Scientist: What surface does the binder cover on this Streptomyces HxlR-family transcriptional regulator? The target sequence is MHLSKTNPYSAACPGRPLIDLIGAKWTILVVGCLTRGPQRFGELAAELEGVTPKALTQTLRQLERNGLVLRTVHPVIPPHVEYELTPLGRTLLGPVEALLGWTDANIELCSAAQRAYDADV
The starting 69-residue minibinder is SEREREKERIVREALRRLREAVKRAKTDEEVEDAMVDFMFFIVDEINDISDEEFERAIRRAKEVVREYR

Predicted structure:
């Protein structure tokens, strides 16, 4: 099967599930947290305020399934598990930083628009 | 319902796996890793699990951990 990458607006596009994954809030934030290197599940959960254990588990599993995150069981005593970006996963850092930068640059404009919208009620 | 019985079977299996891992665990980190493995098993096997169902499963898992403290 040859994947088409020219029509992301079709529900049948084979790339749509990947677009859904990488556009999700927790994907963006998990990738951002992993810029600093390997993290344990509990460290990610503590840093990502508001993430539920279910959301974090699902996000990490999806990232792992797509080759973006590596789950490593360290062969030390006691053994422990860490998550880190793969080389492929690191290619998301540019896009993720661009999106986060956009929000930082535009939050005041968006907040003003929201206040104007809500005041019309 | 049939779906709810299937989910319960999966949770019971996850709890059995957790119990075995906790029995072998020698450190708090090993227990934490066992809990994380439990969570991954659940989301892998119950892809439509709700937040409430997941939280209930977690509470049951914490009881298992408490048995071996």
């Amino acid at each position: 099967m040859h994947l088409s990458k020219t029509n992301p607006y079709s529900a049948a596009c084979p790339g749509r599930p990947l677009i859904d994954l990488i556009g999700a809030k927790w994907t963006i934030l998990v990738v951002g947290c992993l810029t600093r290197g390997p993290q344990r599940f509990g460290e990610l959960a503590a840093e990502l305020e508001g993430v539920t254990p279910k959301a974090l588990t699902q996000t990490l599993r999806q990232l792992e399934r797509n080759g973006l995150v590596l789950r490593t069981v360290h062969p030390v005593i006691p053994p422990h598990v860490e998550y880190e970006l793969t080389p492929l996963g690191r290619t998301l850092l540019g896009p993720v930083e661009a999106l986060l930068g956009w929000t930082d640059a535009n939050i005041e404009l968006c907040s003003a628009a929201q206040r104007a919208y809500d005041a019309d009620v | 319902s049939e779906r709810e019985r299937e989910k319960e079977r999966i949770v019971r299996e996850a709890l059995r796996r957790l119990r075995e891992a906790v029995k072998r665990a020698k450190t708090d980190e090993e227990v934490e890793d066992a809990m994380v493995d439990f969570m991954f098993f659940i989301v892998d096997e119950i892809n439509d699990i709700s937040d409430e169902e997941f939280e209930r499963a977690i509470r049951r898992a914490k009881e298992v951990v408490r048995e071996y403290r």

Colleague: It covers a helical patch and the neighboring strands and loops, where the target's Arg40, Lys54, Arg61 and Arg71 lie among nonpolar side chains such as Phe41 and Pro53. The binder's second helix makes most of the contacts. All structures and binding outcomes here are computed, and none is measured.

Scientist: Each mutant builds on the incumbent, the best design so far. Would E29W with F40Y give me a better predicted binder?

Colleague: No, a worse one. The binder's Phe40 rests against target Thr57, Leu60, Arg61 and Tyr83. Tyrosine keeps Thr57 but leaves the others for Arg71 and a hydrogen bond to Glu64. Trp29 leans on target Pro78 and His80, which Glu29 only grazes, while binder Asp33 trades its salt bridge to Arg40 for a hydrogen bond to Val81's backbone. Either swap could be responsible.

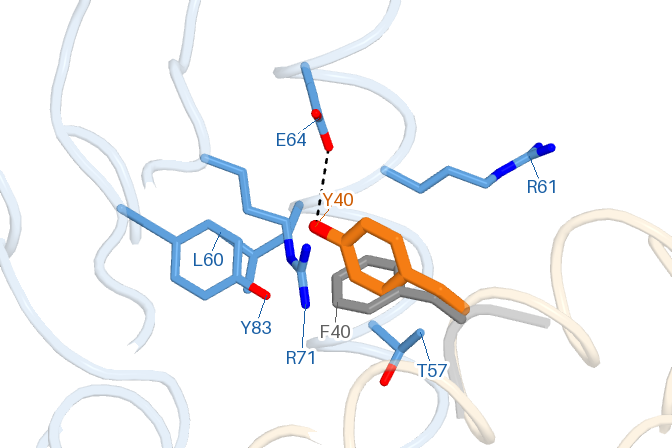
F40Y near target Thr57, Leu60, Arg61 and Glu64, with the old side chain gray, the new one orange and target residues blue. Dashes in these pictures mark polar contacts in a single prediction; the discussion ignores those that don't recur across predictions.

Scientist: How would you classify the effect of M39Q with D51I on predicted binding?

Colleague: Greatly decreased, with no reliable placement on the target. Glutamine puts a polar amide where the binder's second helix meets target Phe41 and Thr57. Isoleucine, at the start of the third helix, cannot replace Asp51's salt bridge to target Lys54. Both are plausible costs.

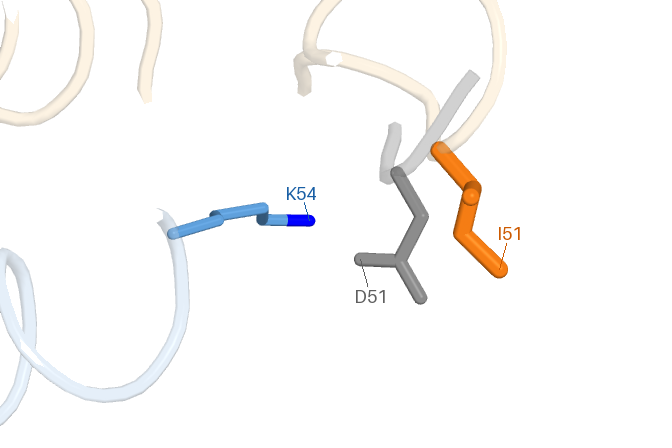
D51I beside target Lys54, with the mutant laid onto the earlier design's pose.

Scientist: Would the D37N, F54Y mutant be expected to bind less well than the incumbent?

Colleague: Yes, far less well, and its position is uncertain. Asparagine removes the charge that pairs binder Asp37 with target Arg71. Tyrosine adds a hydroxyl to the third-helix ring that sits against target Pro53 and Lys54. I can't separate their effects.

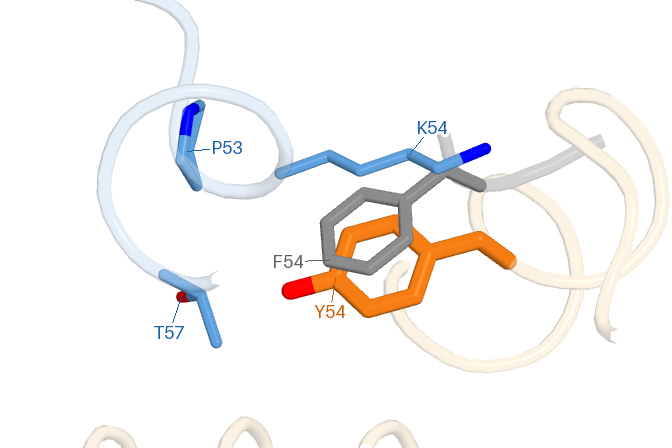
F54Y with target Pro53, Lys54 and Thr57.

Scientist: Is it true that D33S with D37P is predicted to bind more poorly?

Colleague: Yes, much more poorly, with no convincing docked arrangement. The two aspartates pair with target Arg40 and Arg71, and both charges disappear. Proline also lacks the backbone NH that a helix needs, so it may distort the binder's main contact helix.

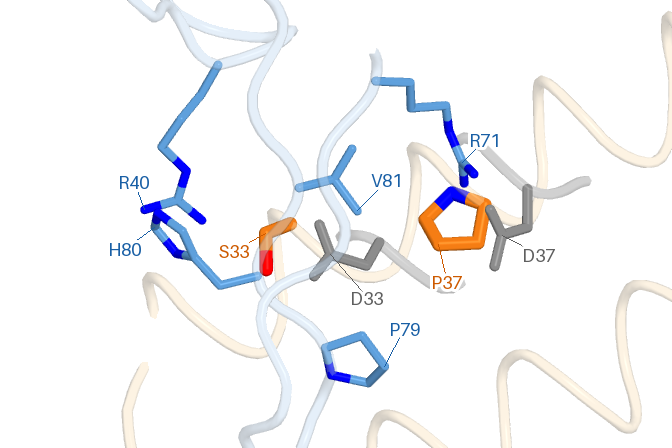
D33S and D37P with target Arg40, Arg71 and Val81.

Scientist: Would ordering E30D with D44E get me a stronger predicted binder?

Colleague: No, a weaker one. The binder's Glu30 lies along target Pro78 and Pro79, whereas the shorter aspartate only skims Pro78. Glu44 keeps the salt bridge to target Arg61 but fits against it less closely. Both swaps preserve charge, which suggests that length matters at one or both positions.

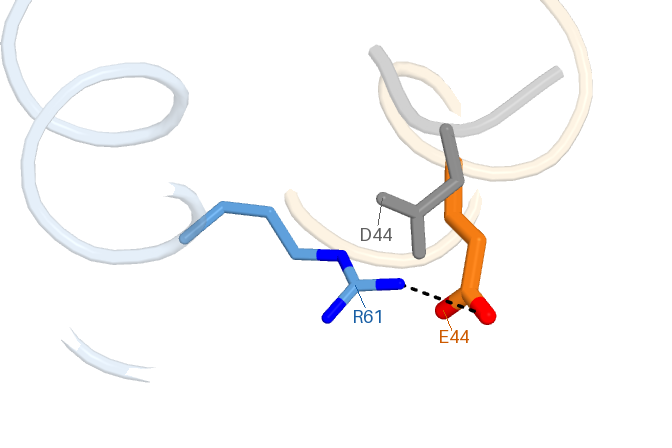
D44E beside target Arg61.

Scientist: Does D33S with F54K increase predicted binding, decrease it or leave it unchanged?

Colleague: It decreases sharply, and the complex cannot be modelled with confidence. Serine again removes the acid facing target Arg40. Lysine replaces the binder's aromatic contact with Pro53 and brings a positive charge near the target's own Lys54, which may repel it.

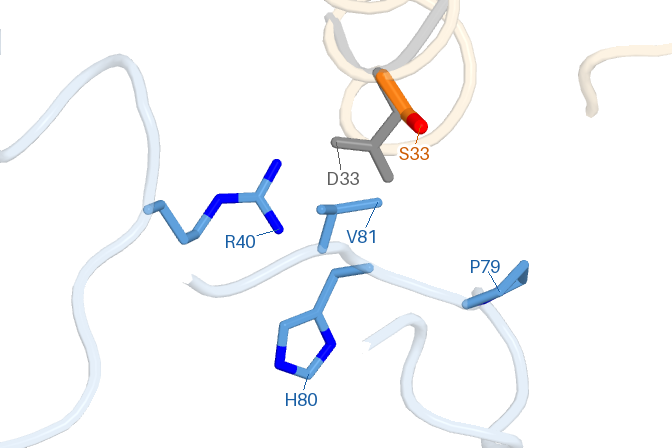
D33S near target Arg40 and Val81, with the mutant laid onto the earlier design's pose.

Scientist: Would F40W with D51E bind less well in the predictions?

Colleague: Yes, far less well. Trp40 keeps target Leu60, Arg61 and Tyr83, but gives up Thr57 and reaches Arg71. Glu51 trades the salt bridge with target Lys54 for simple contact, and hydrogen bonds to Thr52. Binder Glu29 and Asp33 gain hydrogen bonds too, so added contacts alone don't ensure a better design.

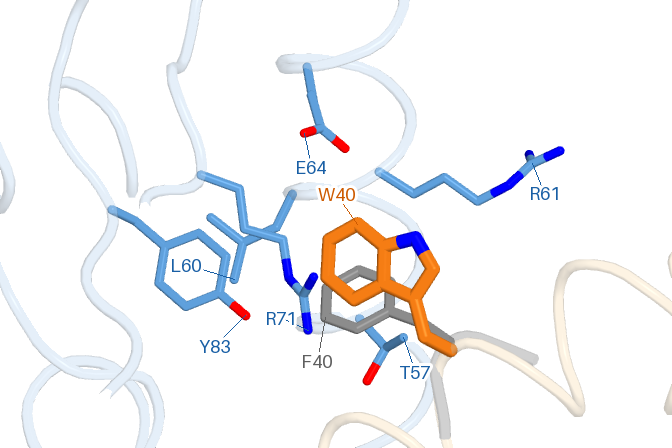
F40W among target Thr57, Leu60, Arg61, Arg71 and Tyr83.

Scientist: What's your opinion of F40V with F54H: is predicted binding poorer?

Colleague: Yes, far poorer, with no trustworthy binding position. Valine is probably too short to span the target surface from Thr57 to Tyr83, and it favors helices less. Histidine offers target Pro53 a smaller, more polar ring. Either could undermine the nonpolar contact.

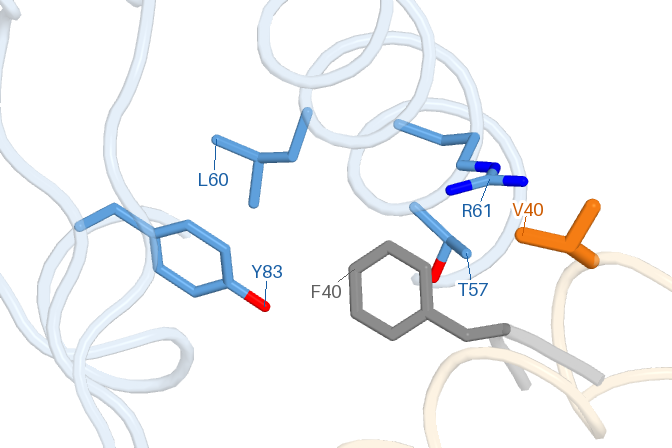
F40V with target Thr57, Leu60, Arg61 and Tyr83.

Scientist: Would E32K with D51E give me a better predicted binder?

Colleague: No, an equivalent one, so the starting design stays. Lys32 loses the salt bridge to target Arg40, but binder Glu29 takes it up, perhaps compensating. Glu51 again contacts target Thr52 and Lys54. Its being tolerated here suggests that tryptophan was the main problem in the F40W mutant.

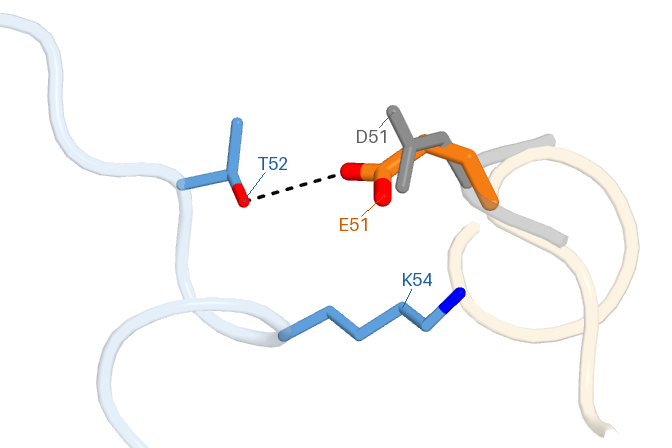
D51E with target Thr52 and Lys54.

Scientist: How do you classify predicted binding for E29K with I49M?

Colleague: Greatly decreased. Lys29 lies against target Arg40 and forms a backbone hydrogen bond with it. Met49, in the loop after the binder's second helix, keeps its backbone bond to target Lys54. No lost contact explains the drop, though placing lysine beside arginine may be unfavorable.

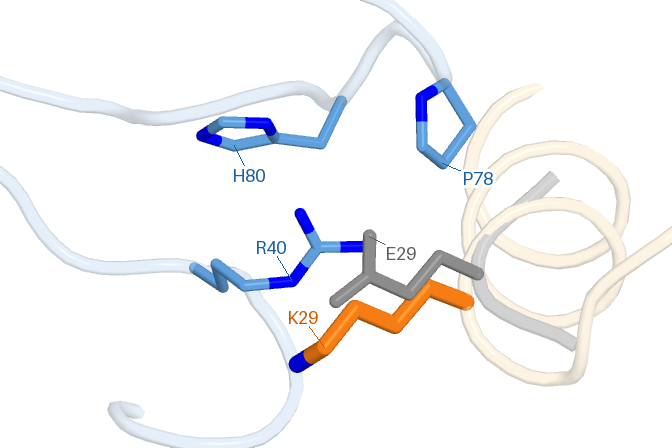
E29K near target Arg40, Pro78 and His80.

Scientist: Would the F40M, E67R mutant be expected to bind less well than the incumbent?

Colleague: No, it is predicted to bind better and becomes the incumbent. Met40 contacts target Thr57, Arg61 and Tyr83, and its flexible chain may fit there more easily than a ring. Binder Glu29 gains a backbone hydrogen bond with Arg40, and Asp33 bonds to Val81's backbone. Position 67, on the third helix, stays clear of the target either way, but an indirect contribution remains possible.

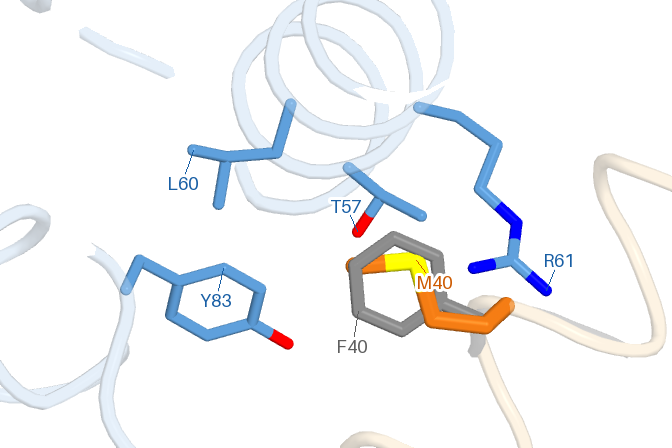
F40M among target Thr57, Leu60, Arg61 and Tyr83.

Scientist: Is it true that M40F with F54W has poorer predicted binding than this incumbent?

Colleague: Yes, poorer. The restored Phe40 adds contact with target Phe41 and Leu60, and Trp54 still meets Pro53 and Lys54. Farther away, however, binder Thr27 leaves Pro78, and Glu29 and Glu32 lose hydrogen bonds with Arg40 and Gly42. The bulkier pair may shift how the binder sits.

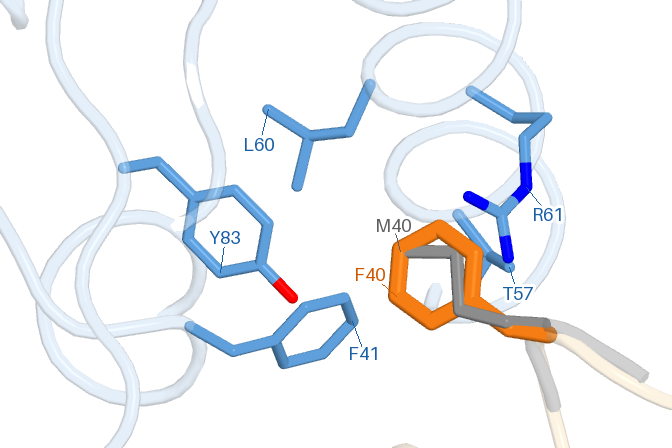
M40F with target Phe41, Thr57, Leu60, Arg61 and Tyr83.

Scientist: Would ordering M39F with S50T improve my predicted binder?

Colleague: Yes, it gives a better one, and both swaps carry forward. Phe39 retains methionine's contacts with target Phe41 and Thr57 and extends to Pro53, which binder Ile58 now also meets. Loop residue 50 only brushes target Lys54 as either serine or threonine. Fuller nonpolar packing is the likelier explanation, though neither swap appears alone.

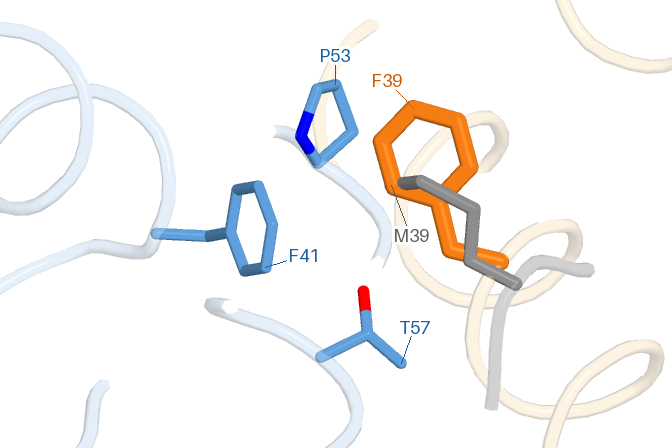
M39F with target Phe41, Pro53 and Thr57.

Scientist: Is predicted binding increased, decreased or unchanged by T27S with I49V?

Colleague: Increased, making this the incumbent. Both swaps trim a carbon from a binder loop residue. Ser27 still touches target Pro78, and Glu30 picks up contact with Pro79. Val49 keeps the backbone hydrogen bond to target Lys54 and now nestles against it as well. Smaller side chains may let one or both loops settle closer.

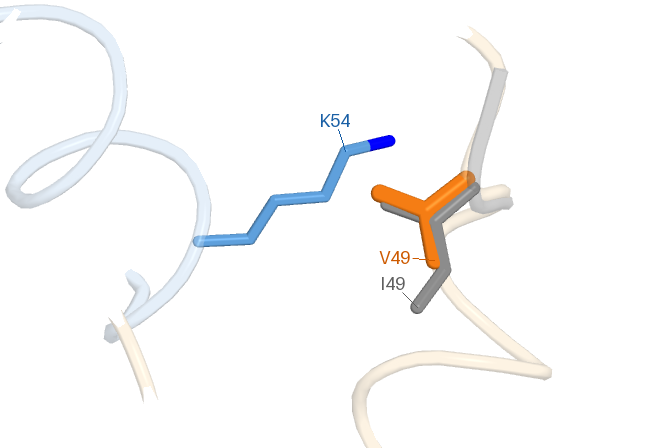
I49V beside target Lys54.

Scientist: Would D33Y with D51E be expected to bind less well?

Colleague: Yes, far less well. Binder Asp33 pairs with target Arg40, touches His80 and Val81, and hydrogen bonds to Val81's backbone. Tyrosine keeps only the touch on Val81. The Asp37 salt bridge to Arg71 and Glu29's backbone bond with Arg40 also go. Glu51 shifts toward Thr52 as it does when tolerated, so I mainly suspect tyrosine.

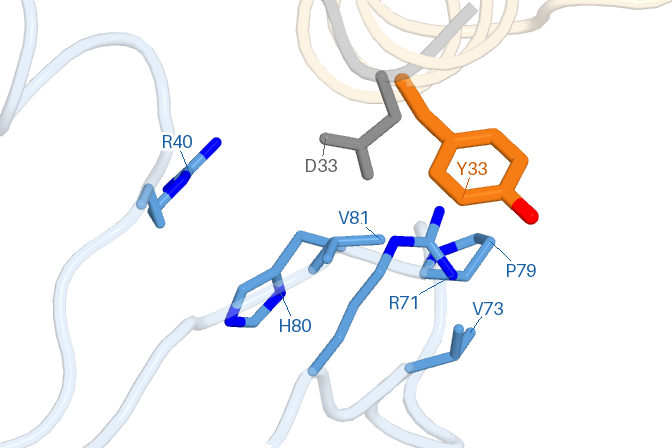
D33Y near target Arg40, Arg71, His80 and Val81.

Scientist: In your opinion, does V43W with D51E bind more poorly in the predictions?

Colleague: Yes, much more poorly, and no dependable complex emerges. Binder Val43 sits against Thr57 and Gln58 on a target helix, where tryptophan may simply lack room. Glu51 is tolerated in an earlier mutant, which points toward the bulky ring without proving it.

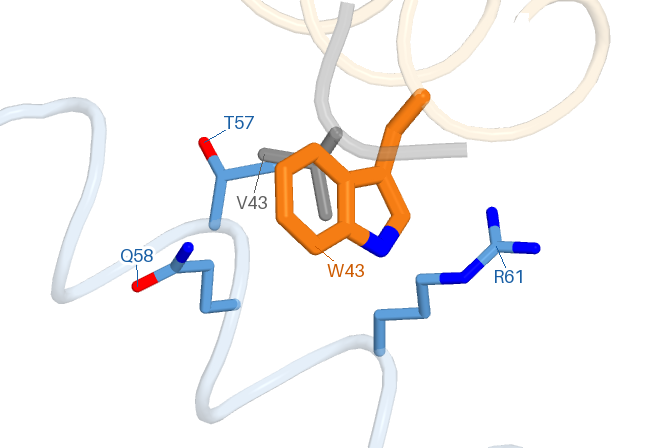
V43W with target Thr57, Gln58 and Arg61.

Scientist: Would E32D with D33N give me a better predicted binder?

Colleague: No, a worse one. The shorter Asp32 reaches neither target Arg40 nor Gly42's backbone. Neutral Asn33 exchanges aspartate's contacts for a hydrogen bond to Pro79's backbone. Binder Glu29 switches to a salt bridge with Arg40, but that apparently cannot make up for both losses.

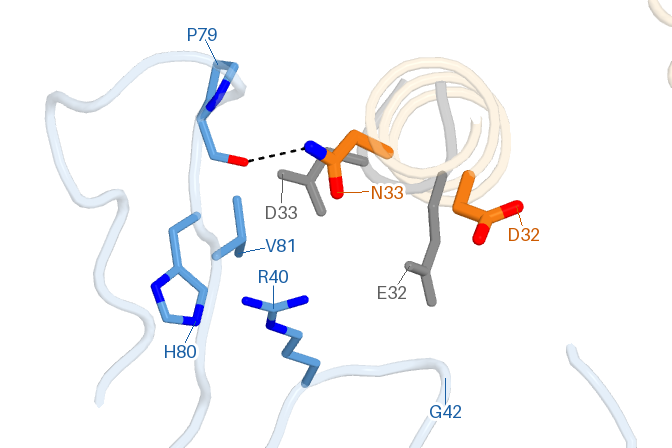
E32D and D33N with target Arg40, Gly42, Pro79 and Val81.

Scientist: Which design comes out best overall?

Colleague: The one carrying T27S, M39F, F40M, I49V, S50T and E67R. It has a confidently modelled interface and far better predicted binding than the start. Its sequence is SEREREKERIVREALRRLREAVKRAKSDEEVEDAMVDFFMFIVDEINDVTDEEFERAIRRAKEVVRRYR

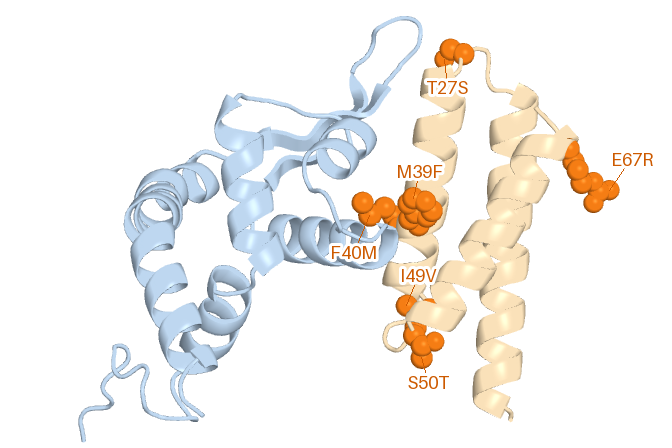
The final complex, with the target pale blue, the binder pale orange and side chains that differ from the start shown as orange spheres.

Scientist: What does this target want from a binder?

Colleague: The predictions favor a fitted nonpolar center surrounded by acids, though paired swaps leave individual contributions uncertain. In the center, binder Val36 and aromatic Phe39 cover target Phe41, while flexible Met40 lies against Thr57, Leu60, Arg61 and Tyr83. Compact Val43 meets Thr57 and Gln58, and Phe39, Phe54 and Ile58 gather around Pro53.

Around that center, binder Glu32 and Asp33 pair with target Arg40, Asp37 with Arg71, Asp44 with Arg61, and Asp51 with Lys54. Binder Glu30 and small Ser27 meet the Pro78 loop, and Val49 suits the loop beside Lys54. Positions 32 and 51 show some latitude, since E32K and D51E are tolerated together.

The predictions disfavor mutants that replace Asp33 or Asp37, put a ring or valine in place of Met40, crowd position 43, or make position 39 or 54 more polar.